Side-chain chemistry of a minibinder against an EF-hand protein

How does a small helical protein cover a surface where oily side chains sit among charged ones? That was the problem posed by a calcium-binding protein of the EF-hand superfamily from Reichenbachiella, whose site mixed isoleucines with acidic, basic and neutral polar residues.

The target sequence was MLTPLQIRKLSHFFNILDFDKNGSIEADDFEAIGENLAIIRDIDLDTPEYEVVMGMTQGIWEKLVPYVENGQGTREQWLQFMTVLLDPKNIETYKKYLNNFVSTLFKLFDINDDGYISQTEYIDLFIGMRIEVRFAPKAFRNLDTNQDGRLSKEEMIRSVDQFMRSDNPNAAGNWLFGGWEESKV

The starting minibinder was MTPSQQFVEEVISFTREMFRLNKSYRPALIRFIYSAYRELMRRGATKETKKRLRDFLREFAVE

Predicted structure:
Amino acid sequence: MLTPLQIRKLSHFFNILDFDKNGSIEADDFEAIGENLAIIRDIDLDTPEYEVVMGMTQGIWEKLVPYVENGQGTREQWLQFMTVLLDPKNIETYKKYLNNFVSTLFKLFDINDDGYISQTEYIDLFIGMRIEVRFAPKAFRNLDTNQDGRLSKEEMIRSVDQFMRSDNPNAAGNWLFGGWEESKV
Amino acid sequence: MTPSQQFVEEVISFTREMFRLNKSYRPALIRFIYSAYRELMRRGATKETKKRLRDFLREFAVE
Repeated sequence: MLTPLQIRKLSHFFNILDFDKNGSIEADDFEAIGENLAIIRDIDLDTPEYEVVMGMTQGIWEKLVPYVENGQGTREQWLQFMTVLLDPKNIETYKKYLNNFVSTLFKLFDINDDGYISQTEYIDLFIGMRIEVRFAPKAFRNLDTNQDGRLSKEEMIRSVDQFMRSDNPNAAGNWLFGGWEESKV
Repeated sequence: MTPSQQFVEEVISFTREMFRLNKSYRPALIRFIYSAYRELMRRGATKETKKRLRDFLREFAVE
């Protein structure tokens, strides 16, 4: 069962995905996010990197499909999917999805392949996902818990996990997708 | 100036004009910029032309 804080954060994520602001998410929303990320990273069509990006976003949609009707997912159906995914009995599946998601982000955004994401690269993630960019510096500072000016893969894994599962309103990972407190439910 | 370069400059000009008229247009204008970029990809525009629009997107999204 999702806590009230999880519902608010995961509703914020739904609002980011709802590209057309019509109250539902569809395959085209996930395709658009993948294309936007490819665009901001200057990834050309028909490259292996393009397939990686599109596979990541389409993969999320494919997991949501059993919960939707007529190719459209409401906020409640999104939250039903999240309730199942985050059920403790599904922890191994959840961890696999989490690790794959973060590994893909690093493959796309860690330009110099040094195992870290810079603030500039993190801002590009916000631009590609259409998250309000003015929150990106504050979000980055919160996620950068050791204050070294960069995000390790381990810090990102922890941050995504905190966003998805933490019931602590002060968890650093709550800021993964920016101004979640100002997003409408 | 190539047709794709002209298209980019028109997209930038229109975006700035619309934003000056009403700041609430920003989300729709960002979608418009992405749609324009996809058109450049379909046209096979040069890296320089695509970079011009990508740099504008970064500038516009921050403001």

All structures and binding effects described here were computed, and none was tested by experiment. Each candidate was built on and compared with the reference, the best design so far, initially the starting minibinder.

The first candidate put glycine in place of Leu57 and alanine in place of Val62, both in the binder's third helix. Leu57 had rested against target Ile127, while Val62 had grazed target Val133. Predicted binding was weaker, and no reliable bound arrangement emerged. Glycine may have cost both packing and helix stability, although the two replacements were not tested separately.

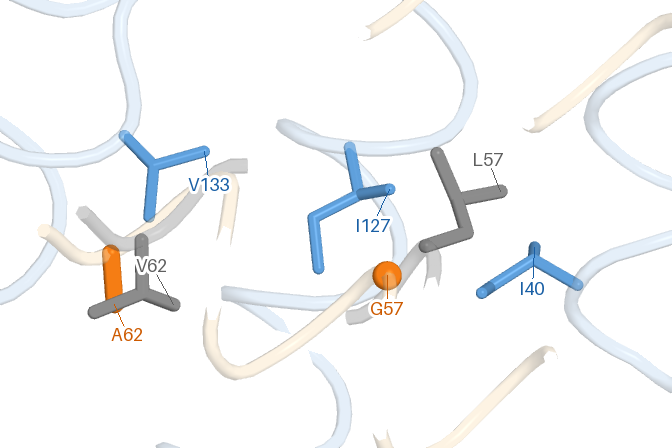
Alanine in place of Val62 and glycine in place of Leu57, with old side chains gray, new ones orange, and target Ile40, Ile127 and Val133 blue. Dashes in these pictures mark polar contacts in a single prediction; the discussion ignores those that don't recur across predictions.

In the second helix came leucine in place of Arg31, threonine in place of Tyr34 and phenylalanine in place of Met41. Arg31 had lain against target Arg130, and Met41 against target Leu45. Tyr34 had touched target Asn36, Ile39 and Arg130 and hydrogen-bonded to the Ile127 backbone. This candidate came out behind in the prediction and could not be placed with confidence. Losing the aromatic ring at position 34 was one possible cause.

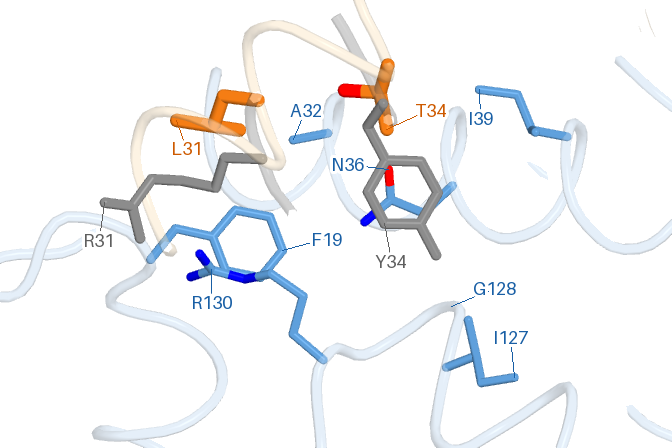
Threonine in place of Tyr34 and leucine in place of Arg31, with target Phe19, Asn36, Ile39, Ile127 and Arg130.

Next was histidine in place of Tyr37, a second-helix residue that leaned on target Ile39. Predicted affinity was essentially unchanged, and tyrosine stayed. Histidine kept the contact, suggesting that a smaller ring could serve, though binder Ile30 and Tyr34 lost touch with target Arg130.

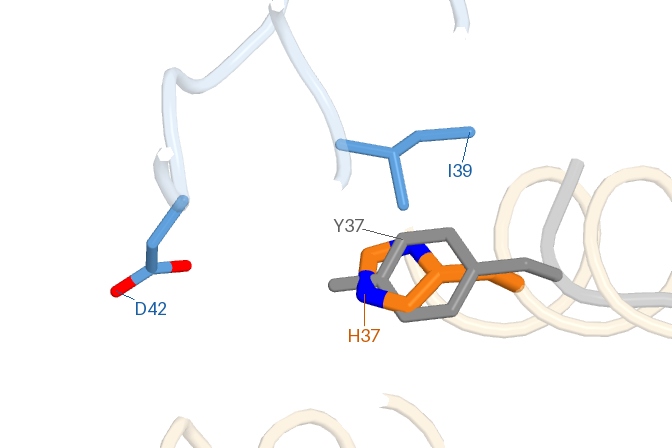
Histidine in place of Tyr37, with target Ile39 and Asp42.

Another candidate combined histidine in place of Tyr34, aspartate in place of Leu57 and leucine in place of Val62. The first two original residues had both contacted target Ile127, and the valine had brushed target Val133. The predicted effect was negative, with no dependable model of the complex. A carboxylate facing isoleucine would plausibly be costly, but its share could not be isolated.

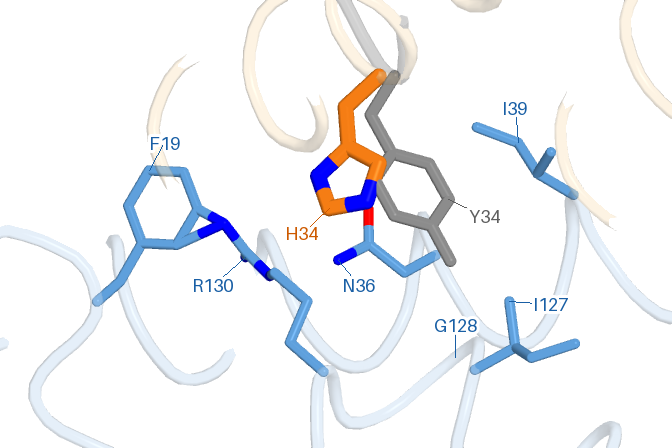
Histidine in place of Tyr34, overlaid on the reference pose, with target Asn36, Ile39, Ile127 and Arg130.

Threonine in place of Ala61 altered another third-helix contact with target Ile127. The candidate came out level in the prediction, so alanine remained. Threonine still touched Ile127 while binder Leu57 no longer did, perhaps leaving no net gain in packing.

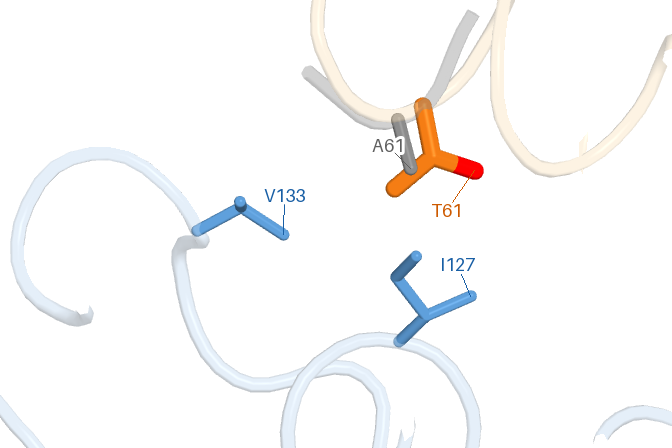
Threonine in place of Ala61, with target Ile127 and Val133.

Then came aspartate in place of Arg54, which had reached from the third helix to lie on target Ile40 and Asp42, forming a salt bridge with the latter. This candidate was predicted to bind far worse. Its position on the target was uncertain, but a short acid would be expected to forfeit the packing and repel Asp42.

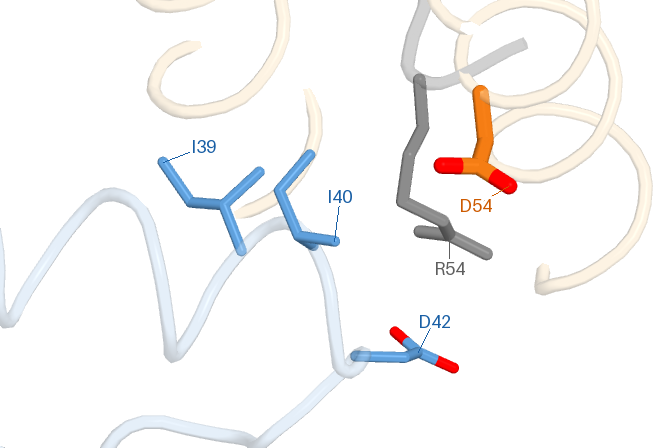
Aspartate in place of Arg54, with target Ile39, Ile40 and Asp42.

The next candidate carried arginine in place of Tyr34, glutamate in place of Tyr37 and isoleucine in place of Leu57. Both tyrosines had covered target Ile39, and the leucine had met target Ile127. Predicted affinity decreased sharply, and the model settled on no convincing complex. Putting charges around Ile39 may have contributed, though no single replacement could be blamed.

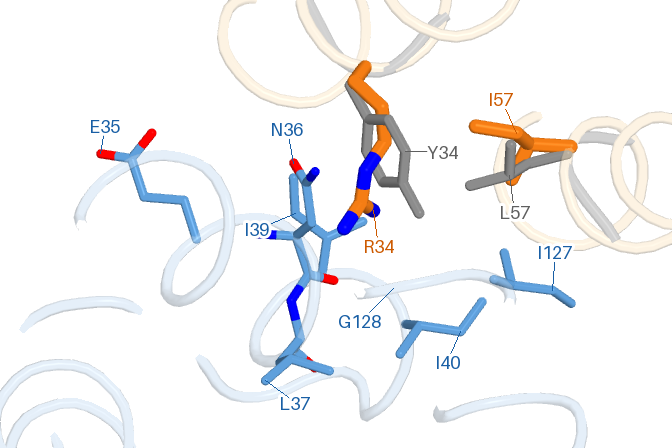
Arginine in place of Tyr34 and isoleucine in place of Leu57, overlaid on the reference pose, with target Asn36, Ile39, Ile40 and Ile127.

Tryptophan in place of Ile30 enlarged a second-helix residue that touched target Arg130. Predicted binding was about the same, and the reference stood. The indole reached target Phe19 and Ile127 as well as Arg130, but the binder shifted. Its Pro27 met target Phe19 and its Tyr37 hydrogen-bonded to target Asp42, while its Tyr34 lost the backbone hydrogen bond and some packing. Gains and losses apparently cancelled.

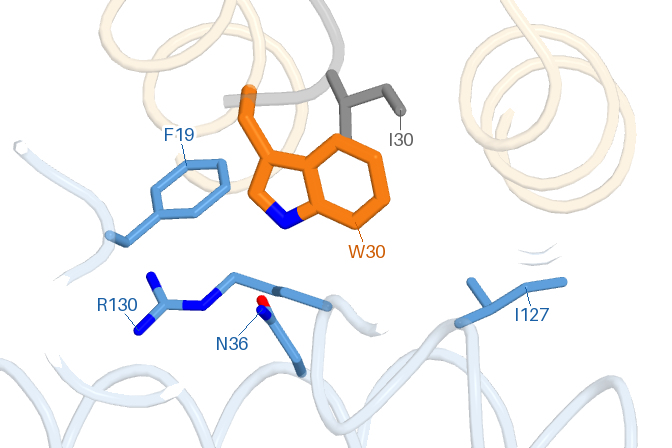
Tryptophan in place of Ile30, with target Phe19, Asn36, Ile127 and Arg130.

Serine in place of Tyr34 was then paired with valine in place of Arg58. The tyrosine had spanned target Asn36, Ile39 and Arg130. Arg58, in the third helix, had touched target Ile40 and Ile127, hydrogen-bonded to the Ile40 backbone and formed a salt bridge with target Asp124. The pair came out behind in the prediction. No trustworthy contacts were available, but both new side chains were probably too short for those roles.

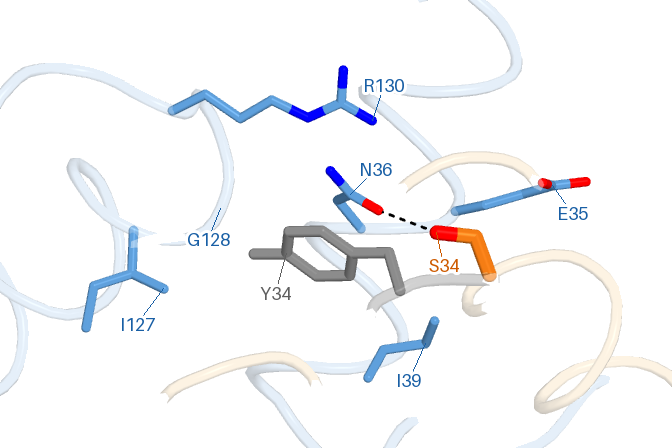
Serine in place of Tyr34, with target Asn36, Ile39, Ile127 and Arg130.

Another pairing put phenylalanine in place of Arg38 and valine in place of Arg54. These arginines had formed salt bridges with target Glu35 and Asp42, respectively, and second-helix Arg38 had also hydrogen-bonded to target Asn36. Predicted affinity decreased, leaving the binding geometry unresolved. A likely reason was that neither nonpolar substitute could pair with an acid.

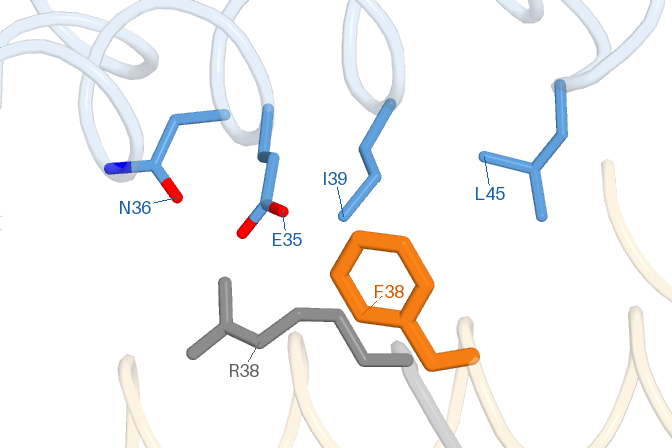
Phenylalanine in place of Arg38, with target Glu35, Asn36, Ile39 and Leu45.

Phenylalanine in place of Tyr34 removed the hydroxyl from the residue that hydrogen-bonded to the backbone of target Ile127. Predicted binding was much stronger, and this candidate became the reference. The ring kept target Asn36 and Ile39, left Arg130 and settled against Ile127, while binder Met41 gained contact with Ile39. The spot seemed to prefer a wholly nonpolar ring, perhaps because the hydrogen bond had not repaid the cost of stripping water from the hydroxyl.

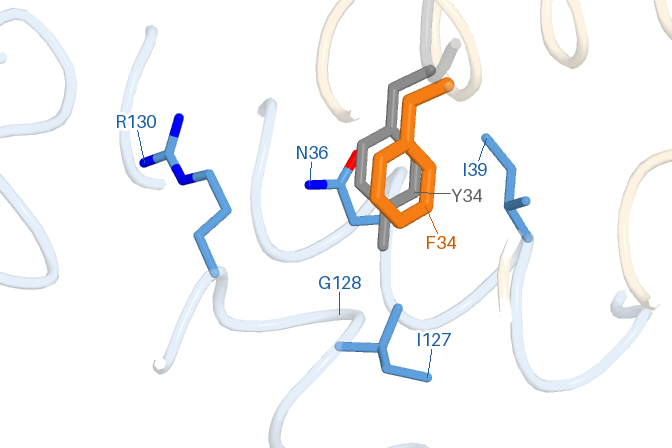
Phenylalanine in place of Tyr34, with target Asn36, Ile39, Ile127 and Arg130.

Onto that reference went phenylalanine in place of Arg31 and arginine in place of Met41. Arg31 by then only grazed target Phe19, and Met41 lay on target Ile39 and Leu45. The predicted effect was positive, and both were carried forward. Binder Arg41 kept the Leu45 contact and took over the salt bridge to target Glu35 from binder Arg38, whereas Phe31 found no consistent partner. Binder Lys50 lost its bridge to target Asp44, and binder Arg58 its contact with target Ile127. Arginine's combination of charge and hydrocarbon stem may have suited position 41, but the credit belonged to the pair.

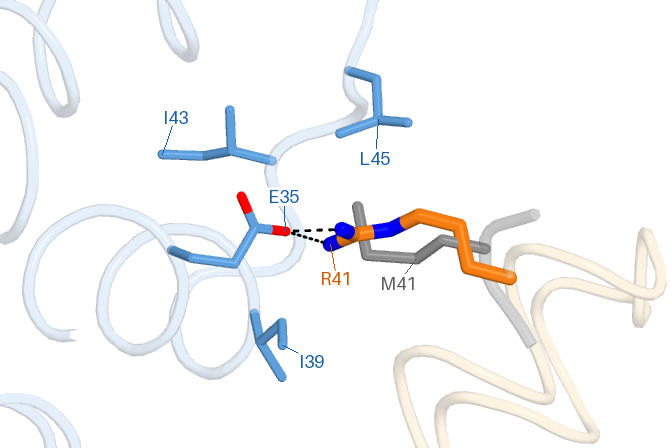
Arginine in place of Met41, with target Glu35, Ile39, Ile43 and Leu45.

Next came glutamate in place of Arg54, which still lay across target Ile40 and paired with target Asp42. The candidate came out far behind in the prediction and was set aside. Glutamate sat near Asp42 with neither the salt bridge nor the packing. Together with the aspartate result, this pointed to a need for positive charge and reach here.

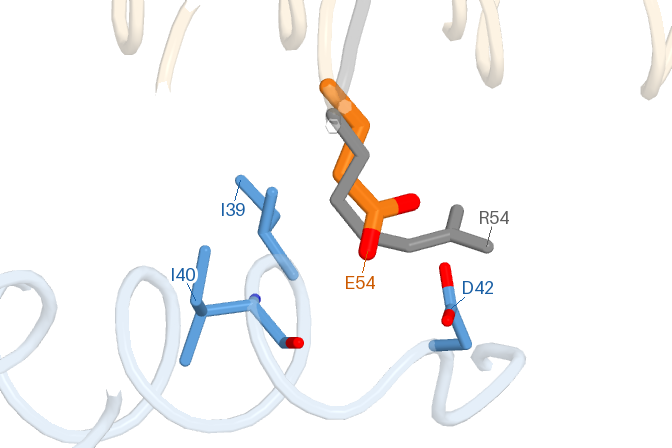
Glutamate in place of Arg54, with target Ile39, Ile40 and Asp42.

A further candidate had lysine in place of Arg26, valine in place of Phe31 and alanine in place of Val62. Neither second-helix residue had held a stable target contact, while Val62 now rested on target Val133. Predicted affinity increased, making this the reference. Val31 met target Phe19 and binder Arg58 regained target Ile127, while Lys26 made no lasting contact and Ala62 only skimmed Val133. The added packing may have helped. Ala62 had also appeared in the first candidate, so its own effect remained unclear.

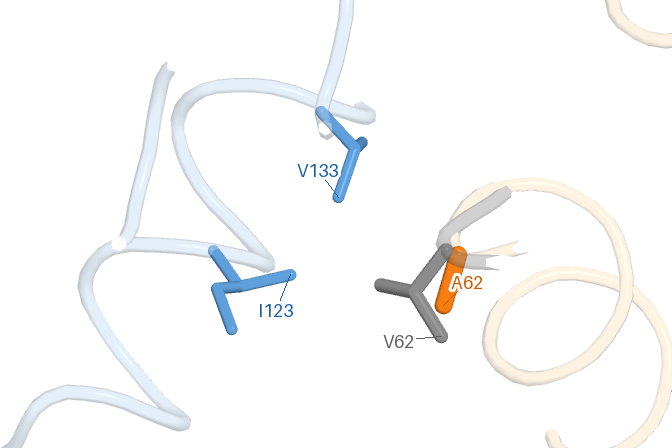
Alanine in place of Val62, with target Ile123 and Val133.

Isoleucine in place of Phe34 changed the side chain lying against target Asn36, Ile39 and Ile127. Predicted binding was much weaker, so phenylalanine stayed. Isoleucine scarcely reached Asn36 and Ile39 and lost Ile127, suggesting that this position needed the ring's size and shape as well as its oiliness.

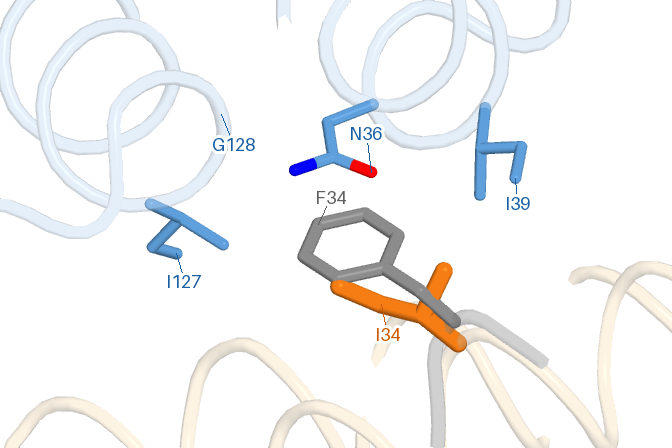
Isoleucine in place of Phe34, with target Asn36, Ile39, Ile127 and Gly128.

The best design overall carried Lys26, Val31, Phe34, Arg41 and Ala62. It had a confidently modelled interface and was predicted to bind far better than the start.

Its sequence was MTPSQQFVEEVISFTREMFRLNKSYKPALIVFIFSAYRELRRRGATKETKKRLRDFLREFAAE

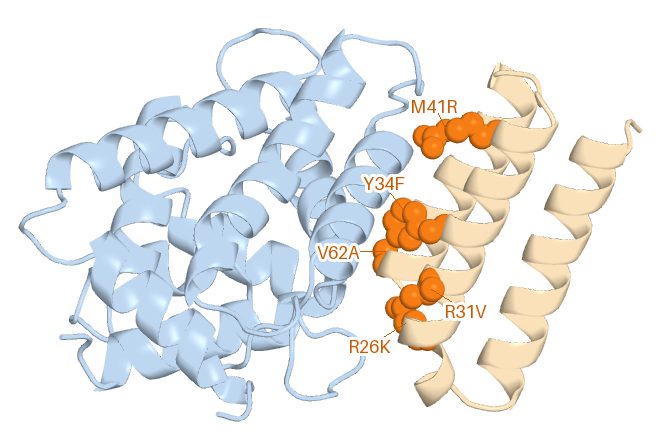
The final complex, with the target pale blue, the binder pale orange and side chains that differ from the start as orange spheres.

The predictions favored a nonpolar center, with phenylalanine at binder position 34 against target Asn36, Ile39 and Ile127. Around it, binder Tyr37 covered target Ile39, binder Leu57 and Ala61 met target Ile127, and binder Pro27 and Val31 met target Phe19. They also favored long, positive side chains facing the target's acids, most clearly binder Arg54 at Asp42. In the final model, binder Arg41, Lys50 and Arg58 likewise paired with target Glu35, Asp44 and Asp124. Tryptophan at binder position 30, histidine at 37 and threonine at 61 were tolerated without predicted gain. The clearest things to avoid were an acid at 54 and isoleucine at 34. Combined replacements argued more tentatively against small or polar residues at 34 and against giving up Leu57 or Arg58.